Mutations in a nanobody designed against a Clostridium DUF6673 domain-containing protein

The starting design was a 125-residue nanobody that rested its CDR2 and CDR3 loops on a helical surface of the target, a DUF6673 domain-containing protein from Clostridium. All structures and binding changes were computed, and none was measured in the laboratory.

Target sequence: MIINGVELKDLDILDLEVAEKYEKALKSVENISKKVQGMTIVESIKTQCNVIFKVFNDLFGEGTDKEVFGDKVNLMTCLKAFEELVSQVNTPNSEMKKMLDKYSSNRATRRSKK

Starting nanobody: QVQLVESGGGVVQTGDSLMLSCTVSGHPFGYNAMGWFRQTPRKQREFVAAIGLFGTLTIYGNSVKGRFTVSRDNAKNMVYLRMNSLKPEDTAVYFCAVAEWFYLDLDRPERYAYWGQGTQVTVSS

Co-folded model of the target and the binder:
């Protein structure tokens, strides 16, 4: 997959260990909005970027944050990279797409009405 | 302080196309994930579509996938829902919503902090 113009290995989200790491990573980003409430802009940038760096290192291995982001700590770059990650995991091969569609159908379109 | 205003609703025929717009104002930092939901009488609010901050993440409800397209113009603070091949089942009040800093579970209405008042779409046979 391509993240911030850098090629990374694809994630096999059907592998349990990979899926567990990915779910944990998504939850860590979910909680970040609460963590940054009341912070200065400097503290907020550091906190959000560091969480995203850890996401990439946990999923792809140590040093991945340096590979993708270099020495720059830029909030918009980090947020865009995270969105690209989620988008590319959500655009899977045909088998993963069938599973994800099934979850969406069960939650978003419980029942059609005539 | 945050205001969302939907527009573009109306009465159309089966098979027609329609584009909804949502203008967002008053939002600090101005750029969150956005969602579209719809509601008919006697049903819970149904997820229609969501789009990430940068437009690279799009998610669709199964009933609209392949027919609807969500897009955004961050320079104008606008989000769009293009609805093609409309069916009577698409008749509903359509709401746009702003997610509160989250990129997760964008198909869940509880992930959205601010909501518009909605625009009616009616698709006749």
């Amino acid at each position: 997959m391509i993240i911030n113009g850098v090629e990374l290995k694809d994630l096999d989200i059907l592998d349990l260990e990979v899926a567990e790491k990915y779910e944990k990573a998504l939850k860590s980003v979910e909680n970040i909005s609460k963590k940054v409430q009341g912070m200065t802009i400097v503290e907020s940038i550091k906190t959000q970027c560091n969480v995203i760096f850890k996401v990439f290192n946990d999923l792809f291995g140590e040093g991945t944050d340096k590979e993708v982001f270099g020495d720059k700590v830029n909030l918009m770059t980090c947020l865009k990279a995270f969105e690209e990650l989620v988008s590319q995991v959500n655009t899977p091969n045909s088998e993963m797409k069938k599973m994800l569609d099934k979850y969406s159908s069960n939650r978003a379109t419980r029942r059609s009405k005539k | 302080q945050v205001q969302l205003v939907e527009s573009g609703g109306g009465v159309v025929q089966t098979g027609d196309s329609l584009m909804l717009s949502c203008t967002v104002s008053g939002h600090p930092f101005g750029y969150n994930a956005m969602g579209w939901f719809r509601q008919t009488p006697r049903k819970q609010r149904e997820f229609v579509a969501a789009i990430g901050l940068f437009g690279t993440l799009t998610i669709y409800g199964n009933s609209v996938k392949g027919r609807f397209t969500v897009s955004r113009d961050n320079a104008k603070n606008m989000v769009y829902l293009r609805m093609n091949s409309l069916k009577p089942e698409d008749t509903a009040v359509y709401f746009c919503a702003v997610a509160e800093w989250f990129y997760l579970d964008l198909d869940r209405p509880e992930r959205y902090a601010y909501w518009g008042q909605g625009t009616q779409v009616t698709v006749s046979s």

Numbering is sequential along each chain and follows no antibody scheme. In CDR2, the backbone from Leu53 to Leu57 hydrogen-bonded to target Glu83, while Phe54 and Leu57 lay against the surrounding helix. In CDR3, Trp101 touched target Ser33, Tyr103 met target Phe82, Leu104 met target Leu26 and Glu30, and Arg111 formed a salt bridge with that glutamate. Below, mutated residues always belong to the nanobody, and the partners they contact belong to the target.

The first mutant combined Phe29 to Tyr, at a CDR1 site without steady contact, and Leu53 to Arg, whose backbone bonded to Glu83. Predicted affinity improved greatly, and this became the working design. Neither new side chain gained a steady partner, but the pose shifted, bringing nanobody Tyr31 onto Glu83 and nanobody Phe102 onto Phe82. The benefit may have been indirect.

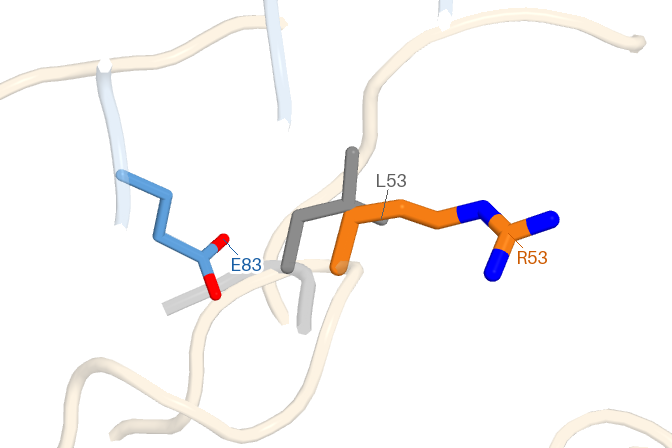
Leu53 to Arg beside target Glu83, with the old side chain gray, the new one orange and target residues blue. The close-ups each come from a single predicted structure, whose polar contacts are dashed; some don't hold up in repeat predictions, and the text doesn't count them.

Leu57 to Tyr was paired with Trp101 to Phe. The leucine lay on Glu83, Val86 and Ser87; the tryptophan now bonded to the backbone of target Val29 and touched Glu30, Ile32, Ser33, Gln48 and Leu79. This mutant was predicted to bind more weakly than the working design. Tyr57 added a hydrogen bond to Asn90, but Phe101 only grazed the target in this pose, a loss that probably outweighed the gain.

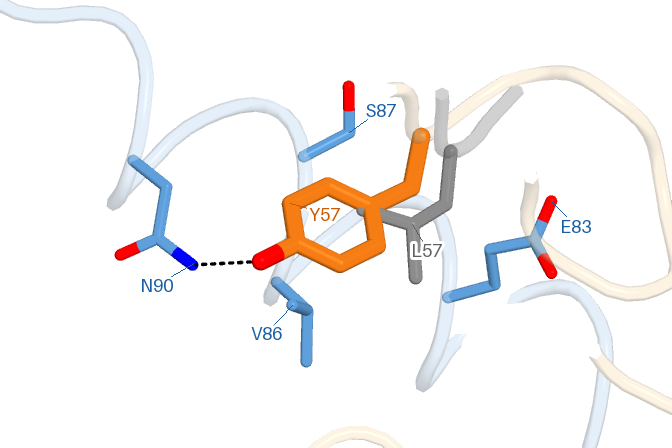
Leu57 to Tyr with target Glu83, Val86, Ser87 and Asn90.

Trp101 to Phe was then combined with Phe102 to Lys and Asp105 to Gly. Phe102 had covered Phe82 and Val86, and Asp105 sat near the like charge of Glu30. In the model, binding appeared enhanced, and all three mutations were kept. This time Phe101 retained much of the tryptophan's patch, Lys102 lay against Glu30, and nanobody Tyr103 took over Phe82. Exchanging negative charge for positive near Glu30 plausibly helped.

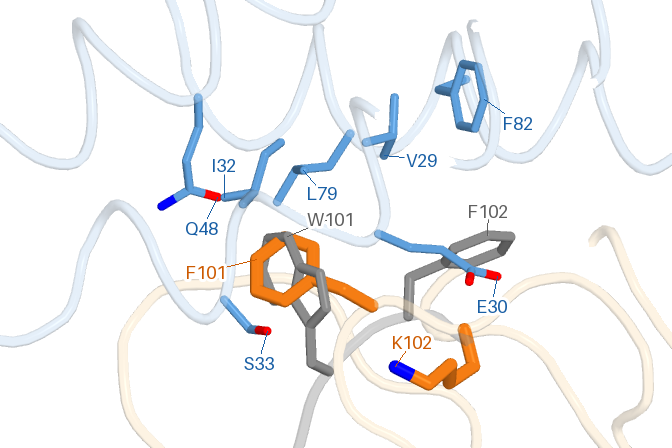
Trp101 to Phe and Phe102 to Lys near target Glu30, Ile32, Ser33, Gln48 and Phe82.

Gly55 to His, Leu57 to Met and Tyr103 to Ser altered a backbone partner of Glu83, a leucine on Glu83 and Ser87, and a ring spanning Val29, Phe82, Glu83 and Val86. Predicted affinity worsened sharply. His55 kept the backbone bond, but Met57 made only glancing contact and Ser103 reached just Val86, suggesting that too much packing had been lost.

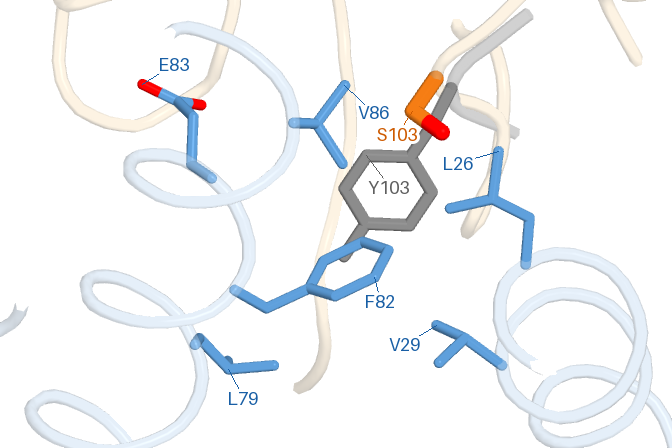
Tyr103 to Ser near target Val29, Phe82, Glu83 and Val86.

Another mutant joined Tyr29 to Val, at a residue now touching target Ile41, with Gly55 to Ser and Tyr103 to Arg. It was expected to bind far more weakly than the working design. No reliable pose emerged, so contacts could not explain the result, although arginine seems a poor match for the largely nonpolar patch under Tyr103.

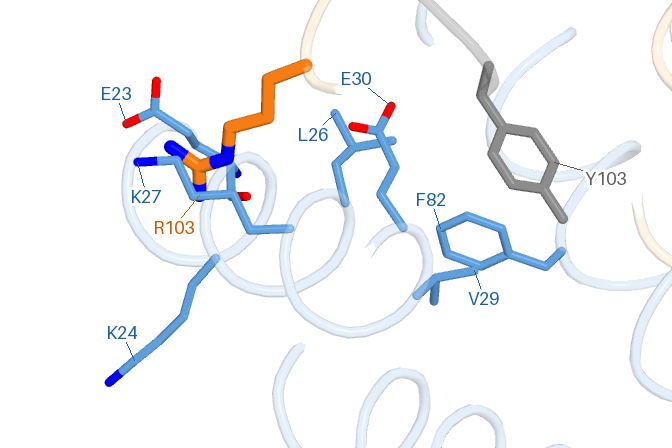
Tyr103 to Arg, overlaid on the earlier pose, near target Leu26, Val29, Glu30 and Phe82.

Gly52 to His and Arg111 to Ala replaced a glycine that skimmed Glu83 and the salt-bridge partner of Glu30. Modeled binding appeared severely impaired. His52 pressed against Glu83, the salt bridge vanished, and the nanobody's Leu57, Phe101 and Tyr103 each lost contact area. Crowding, the missing charge, or both could have been responsible.

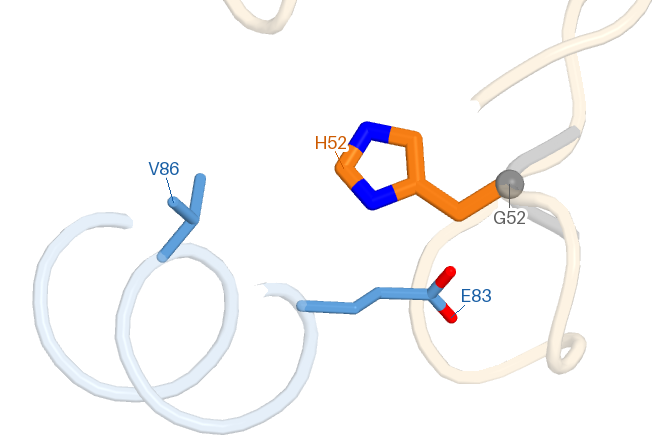
Gly52 to His near target Glu83 and Val86, with the old nanobody overlaid on the new pose.

Gly30 to Ala, at a site brushing Gln48 and Leu79, accompanied Tyr103 to Pro, which removed the ring over Phe82. Predicted affinity fell. Ala30 brushed Met76, and Pro103 touched Leu26, Glu30 and Phe82 but no longer Glu83 or Val86. Nanobody Phe101 also left Glu30 and Gln48, so proline may have reshaped the loop.

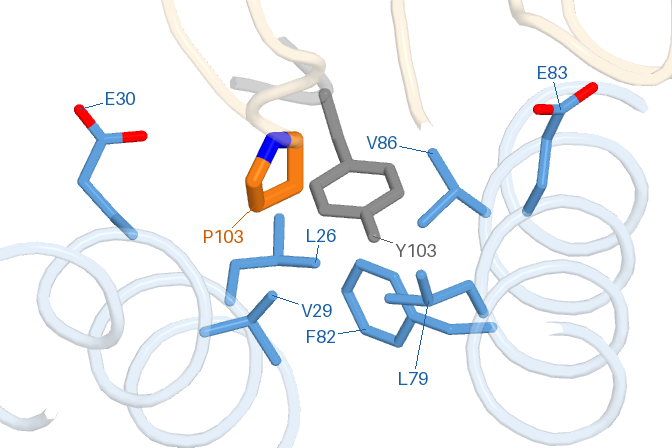
Tyr103 to Pro near target Leu26, Glu30, Phe82, Glu83 and Val86.

Gly30 to Arg and Gly55 to Tyr put large side chains on the glycines beside Gln48 and Glu83, respectively. The mutant was computed to bind much more weakly than the working design. Arg30 found no steady partner, Tyr55 offered only the existing backbone bond, and nanobody Tyr31 left Glu83. The bulk apparently disturbed the pose without adding packing.

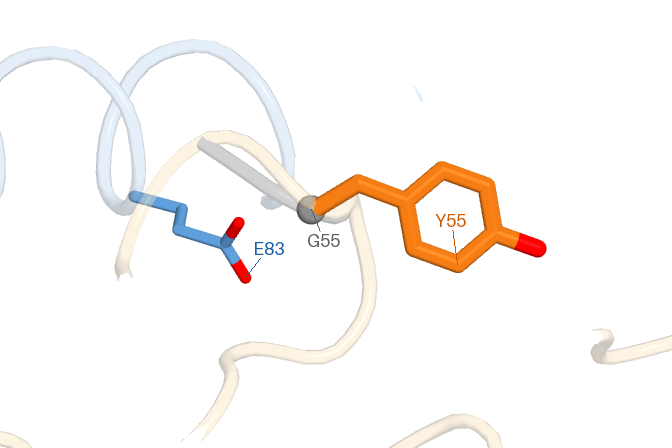
Gly55 to Tyr beside target Glu83.

Gly52 to Asp, Phe54 to Ile and Gly55 to Ser all fell in the loop around Glu83, where Phe54 also covered Met76, Leu79 and Lys80. Binding appeared greatly impaired in the prediction, which gave no dependable pose. An aspartate beside Glu83 could have been repelled, but its effect was inseparable from the loss of the ring and of Gly55.

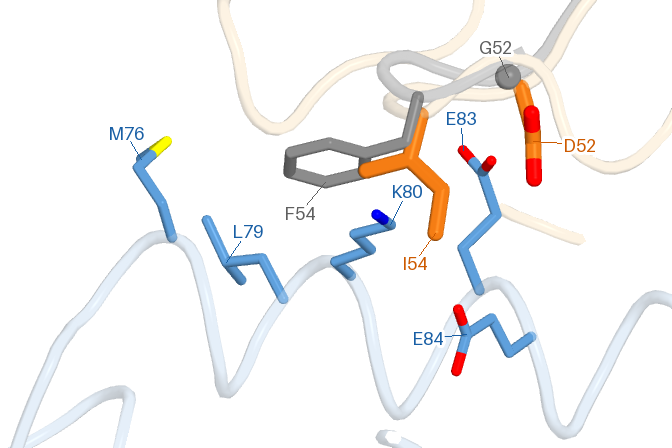
Phe54 to Ile and Gly52 to Asp, overlaid on the earlier pose, near target Met76, Leu79, Lys80 and Glu83.

Tyr29 to Phe, Phe101 to Gly and Arg111 to Lys changed the residues touching Ile41, the patch from Glu30 to Gln48, and the charge of Glu30, respectively. Predicted affinity dropped steeply. Gly101 scarcely reached the target, while Phe29 and Lys111 made no steady contact. Positive charge alone was apparently insufficient to hold the salt bridge in this shifted pose.

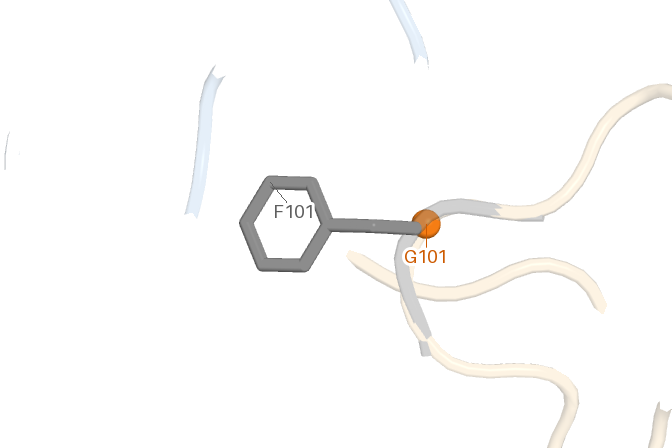
Phe101 to Gly, with the old nanobody overlaid on the new pose and no target residue close enough to draw.

Ala33 to Pro and Ala113 to Asp, both at sites without steady contact, were combined with Leu57 to Tyr, at the residue on Glu83 and Ser87. This mutant was predicted to bind more strongly than the working design and replaced it. Tyr57 extended to Val86 and Asn90, and nanobody Tyr103 gained a hydrogen bond to Glu83. Unlike in the earlier Tyr57 mutant, Phe101 stayed well seated, which may have let the larger ring pay off. Pro33 and Asp113 had no steady partners, so any contribution from them was probably indirect.

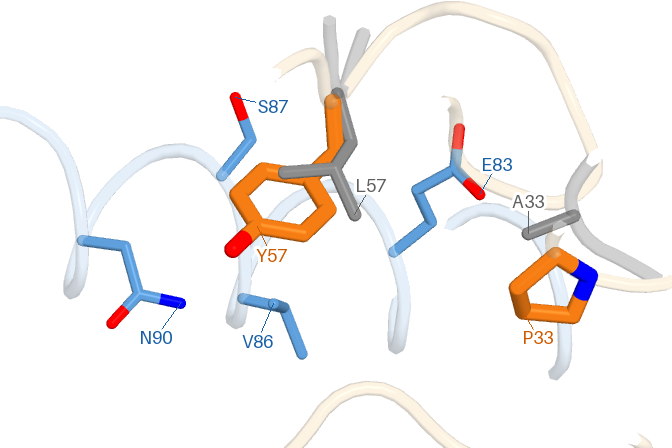
Leu57 to Tyr and Ala33 to Pro, shown with target Glu83, Val86, Ser87 and Asn90.

Tyr57 to Asn and Tyr103 to Leu removed both rings that lay on Glu83 and Val86. Modeled binding appeared heavily impaired. No pose could be assigned with confidence, but the smaller side chains presumably covered this helix less well.

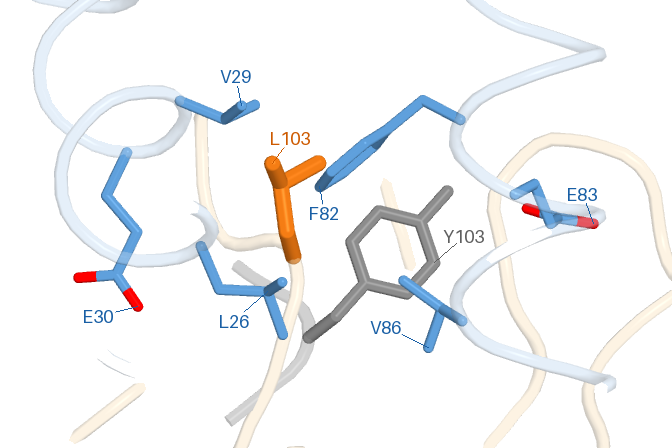
Tyr103 to Leu, overlaid on the earlier pose, near target Phe82, Glu83 and Val86.

Gly52 to Ala, Phe54 to Asn and Tyr57 to Gln altered the glycine next to Glu83 and the rings on either side of that glutamate. Predicted affinity declined markedly. The pose was again uncertain, leaving the loss of aromatic surface as a tentative explanation.

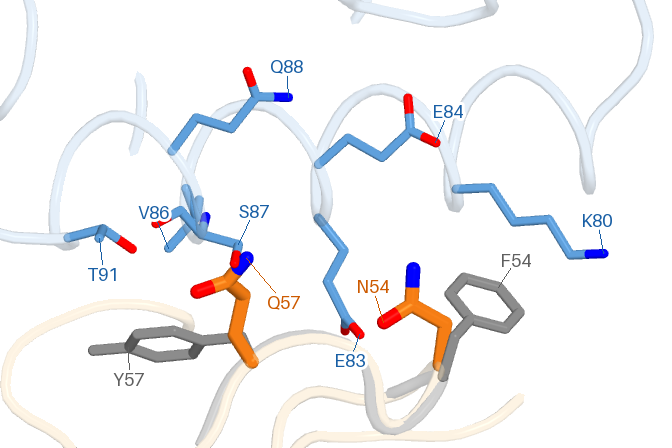
Tyr57 to Gln and Phe54 to Asn, overlaid on the earlier pose, near target Lys80, Glu83, Val86 and Ser87.

Tyr57 to Asn was also paired with Phe101 to Asp, replacing the ring that reached Asn90 and the ring on Val29, Glu30, Ile32, Ser33 and Gln48. The mutant was expected to bind much more weakly than the working design. Asn57 touched only Ser87, and Asp101 hydrogen-bonded to Ser33. Those bonds seemingly could not replace broad packing, particularly with a new negative charge near Glu30.

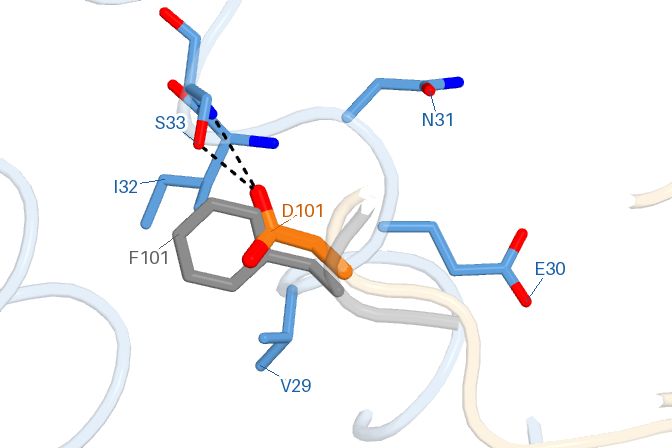
Phe101 to Asp near target Val29, Glu30, Ile32 and Ser33, with the old nanobody overlaid on the new pose.

Tyr29 to Glu, Tyr57 to Met and Phe101 to His changed the same two rings and a tyrosine that now rested on target Val36 and bonded to its backbone. In the model, binding appeared substantially impaired. His101 preserved much of the packing and bonded to Ser33, but Glu29 lost Val36 and Met57 kept only Ser87, so the tyrosines may have mattered more here.

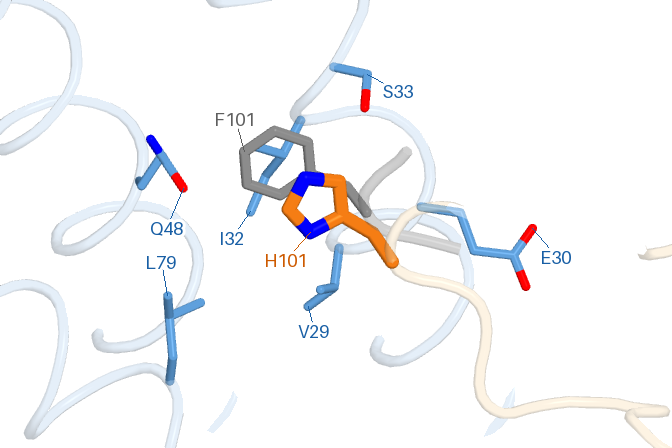
Phe101 to His near target Val29, Glu30, Ile32, Ser33 and Gln48.

Tyr29 to Phe, Phe101 to Leu and Tyr103 to Trp changed the residues on Val36, around Ile32 and over Phe82. Predicted affinity worsened greatly. Phe29, lacking the hydroxyl, lost Val36, and Leu101 retained only Ser33. Trp103 packed widely but gave up the hydrogen bond to Glu83, suggesting that hydrophobic bulk did not substitute for fit.

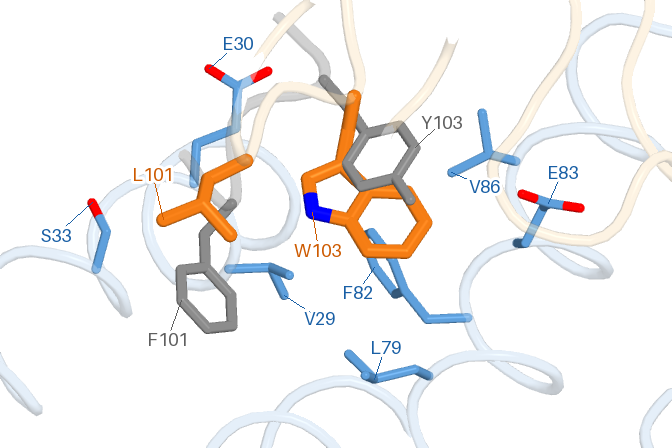
Tyr103 to Trp and Phe101 to Leu near target Val29, Glu30, Ser33, Phe82 and Glu83.

Tyr57 to Ser shortened the side chain reaching Val86 and Asn90, while Phe101 to Tyr added a hydroxyl to the ring against Ile32 and Gln48. This mutant was computed to bind far more weakly than the working design. Ser57 kept only Glu83 and Ser87, and Tyr101 only Ser33. The hydroxyl may have fitted poorly, although the serine could also have driven the change in pose.

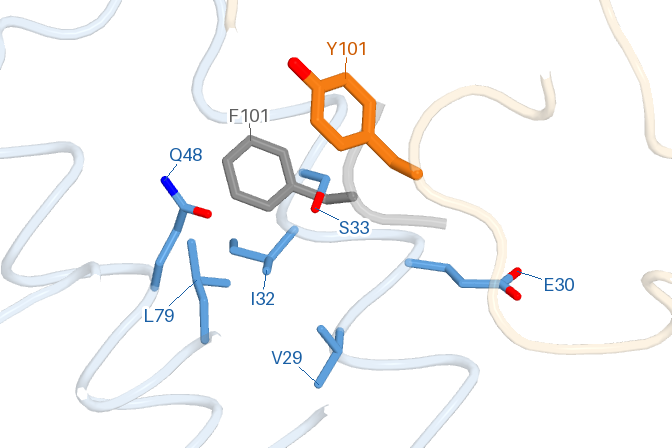
Phe101 to Tyr near target Val29, Ile32, Ser33 and Gln48.

Phe54 to Ser, Tyr103 to Trp and Leu104 to Tyr replaced the rings over Met76 and Phe82 and a leucine on Glu23, Leu26 and Lys27. Modeled binding appeared severely impaired. Ser54 gained a hydrogen bond to Glu83 but lost Met76, Trp103 again lacked the tyrosine's bond, and Tyr104 touched only Glu30. The pose held, which pointed to local losses of fit.

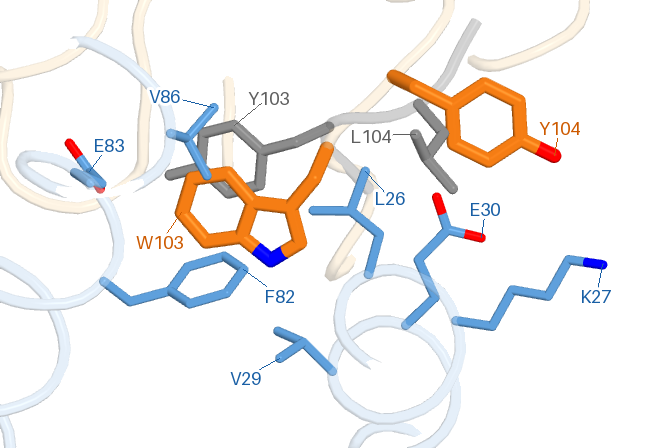
Tyr103 to Trp and Leu104 to Tyr near target Leu26, Lys27, Glu30, Phe82 and Glu83.

Tyr29 to Trp and Phe54 to Trp enlarged the rings on Val36 and around Leu79, and Lys102 to Met removed a charge beside Glu30. Predicted affinity fell sharply. Without a trustworthy pose, crowding and lost charge pairing could not be distinguished.

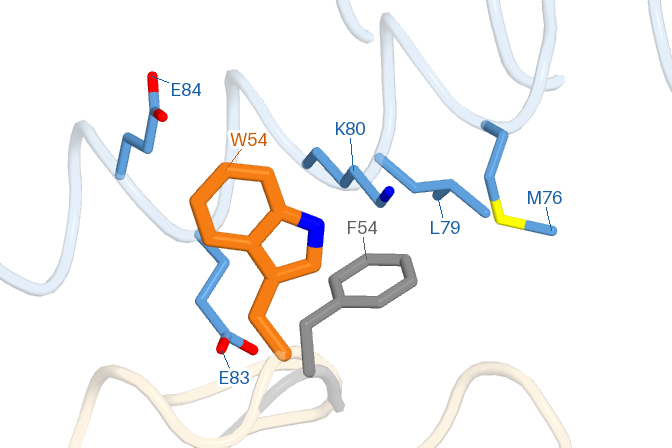
Phe54 to Trp, overlaid on the earlier pose, near target Met76, Leu79, Lys80 and Glu83.

The best design carried Phe29 to Tyr, Ala33 to Pro, Leu53 to Arg, Leu57 to Tyr, Trp101 to Phe, Phe102 to Lys, Asp105 to Gly and Ala113 to Asp. It was predicted to bind far better than the starting nanobody, with a confidently modeled interface.

Final nanobody: QVQLVESGGGVVQTGDSLMLSCTVSGHPYGYNPMGWFRQTPRKQREFVAAIGRFGTYTIYGNSVKGRFTVSRDNAKNMVYLRMNSLKPEDTAVYFCAVAEFKYLGLDRPERYDYWGQGTQVTVSS

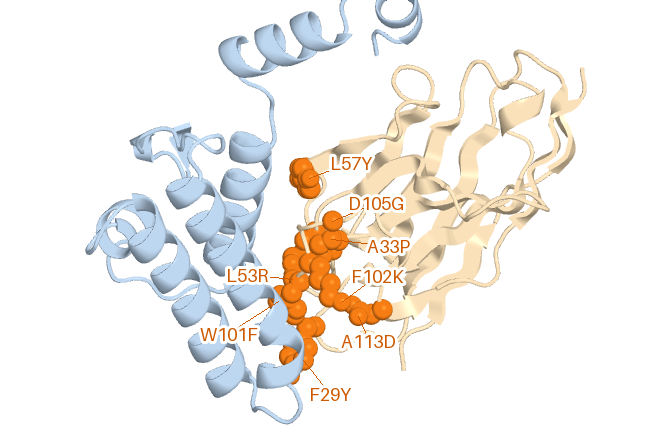
The final complex, with the target pale blue, the nanobody pale orange and side chains that differ from the start as orange spheres.

Because every mutant carried several mutations, preferences at single positions remain inferences. The predictions favored a CDR2 whose backbone at positions 53 to 56 surrounds target Glu83, flanked by Phe54 over target Met76 to Lys80 and Tyr57 reaching target Asn90. In CDR3 they favored Phe101 against target Val29, Ile32 and Gln48, Tyr103 covering target Phe82 while bonding to Glu83, and Leu104 on target Leu26. Target Glu30 appeared best served by Arg111 and Lys102, with no acidic nanobody residue nearby, and target Val36 by the hydroxyl-bearing ring of Tyr29. The predictions argued against adding side chains at nanobody Gly30, Gly52 or Gly55, and against exchanging the interface rings for smaller, polar or bulkier residues, even where a new hydrogen bond resulted.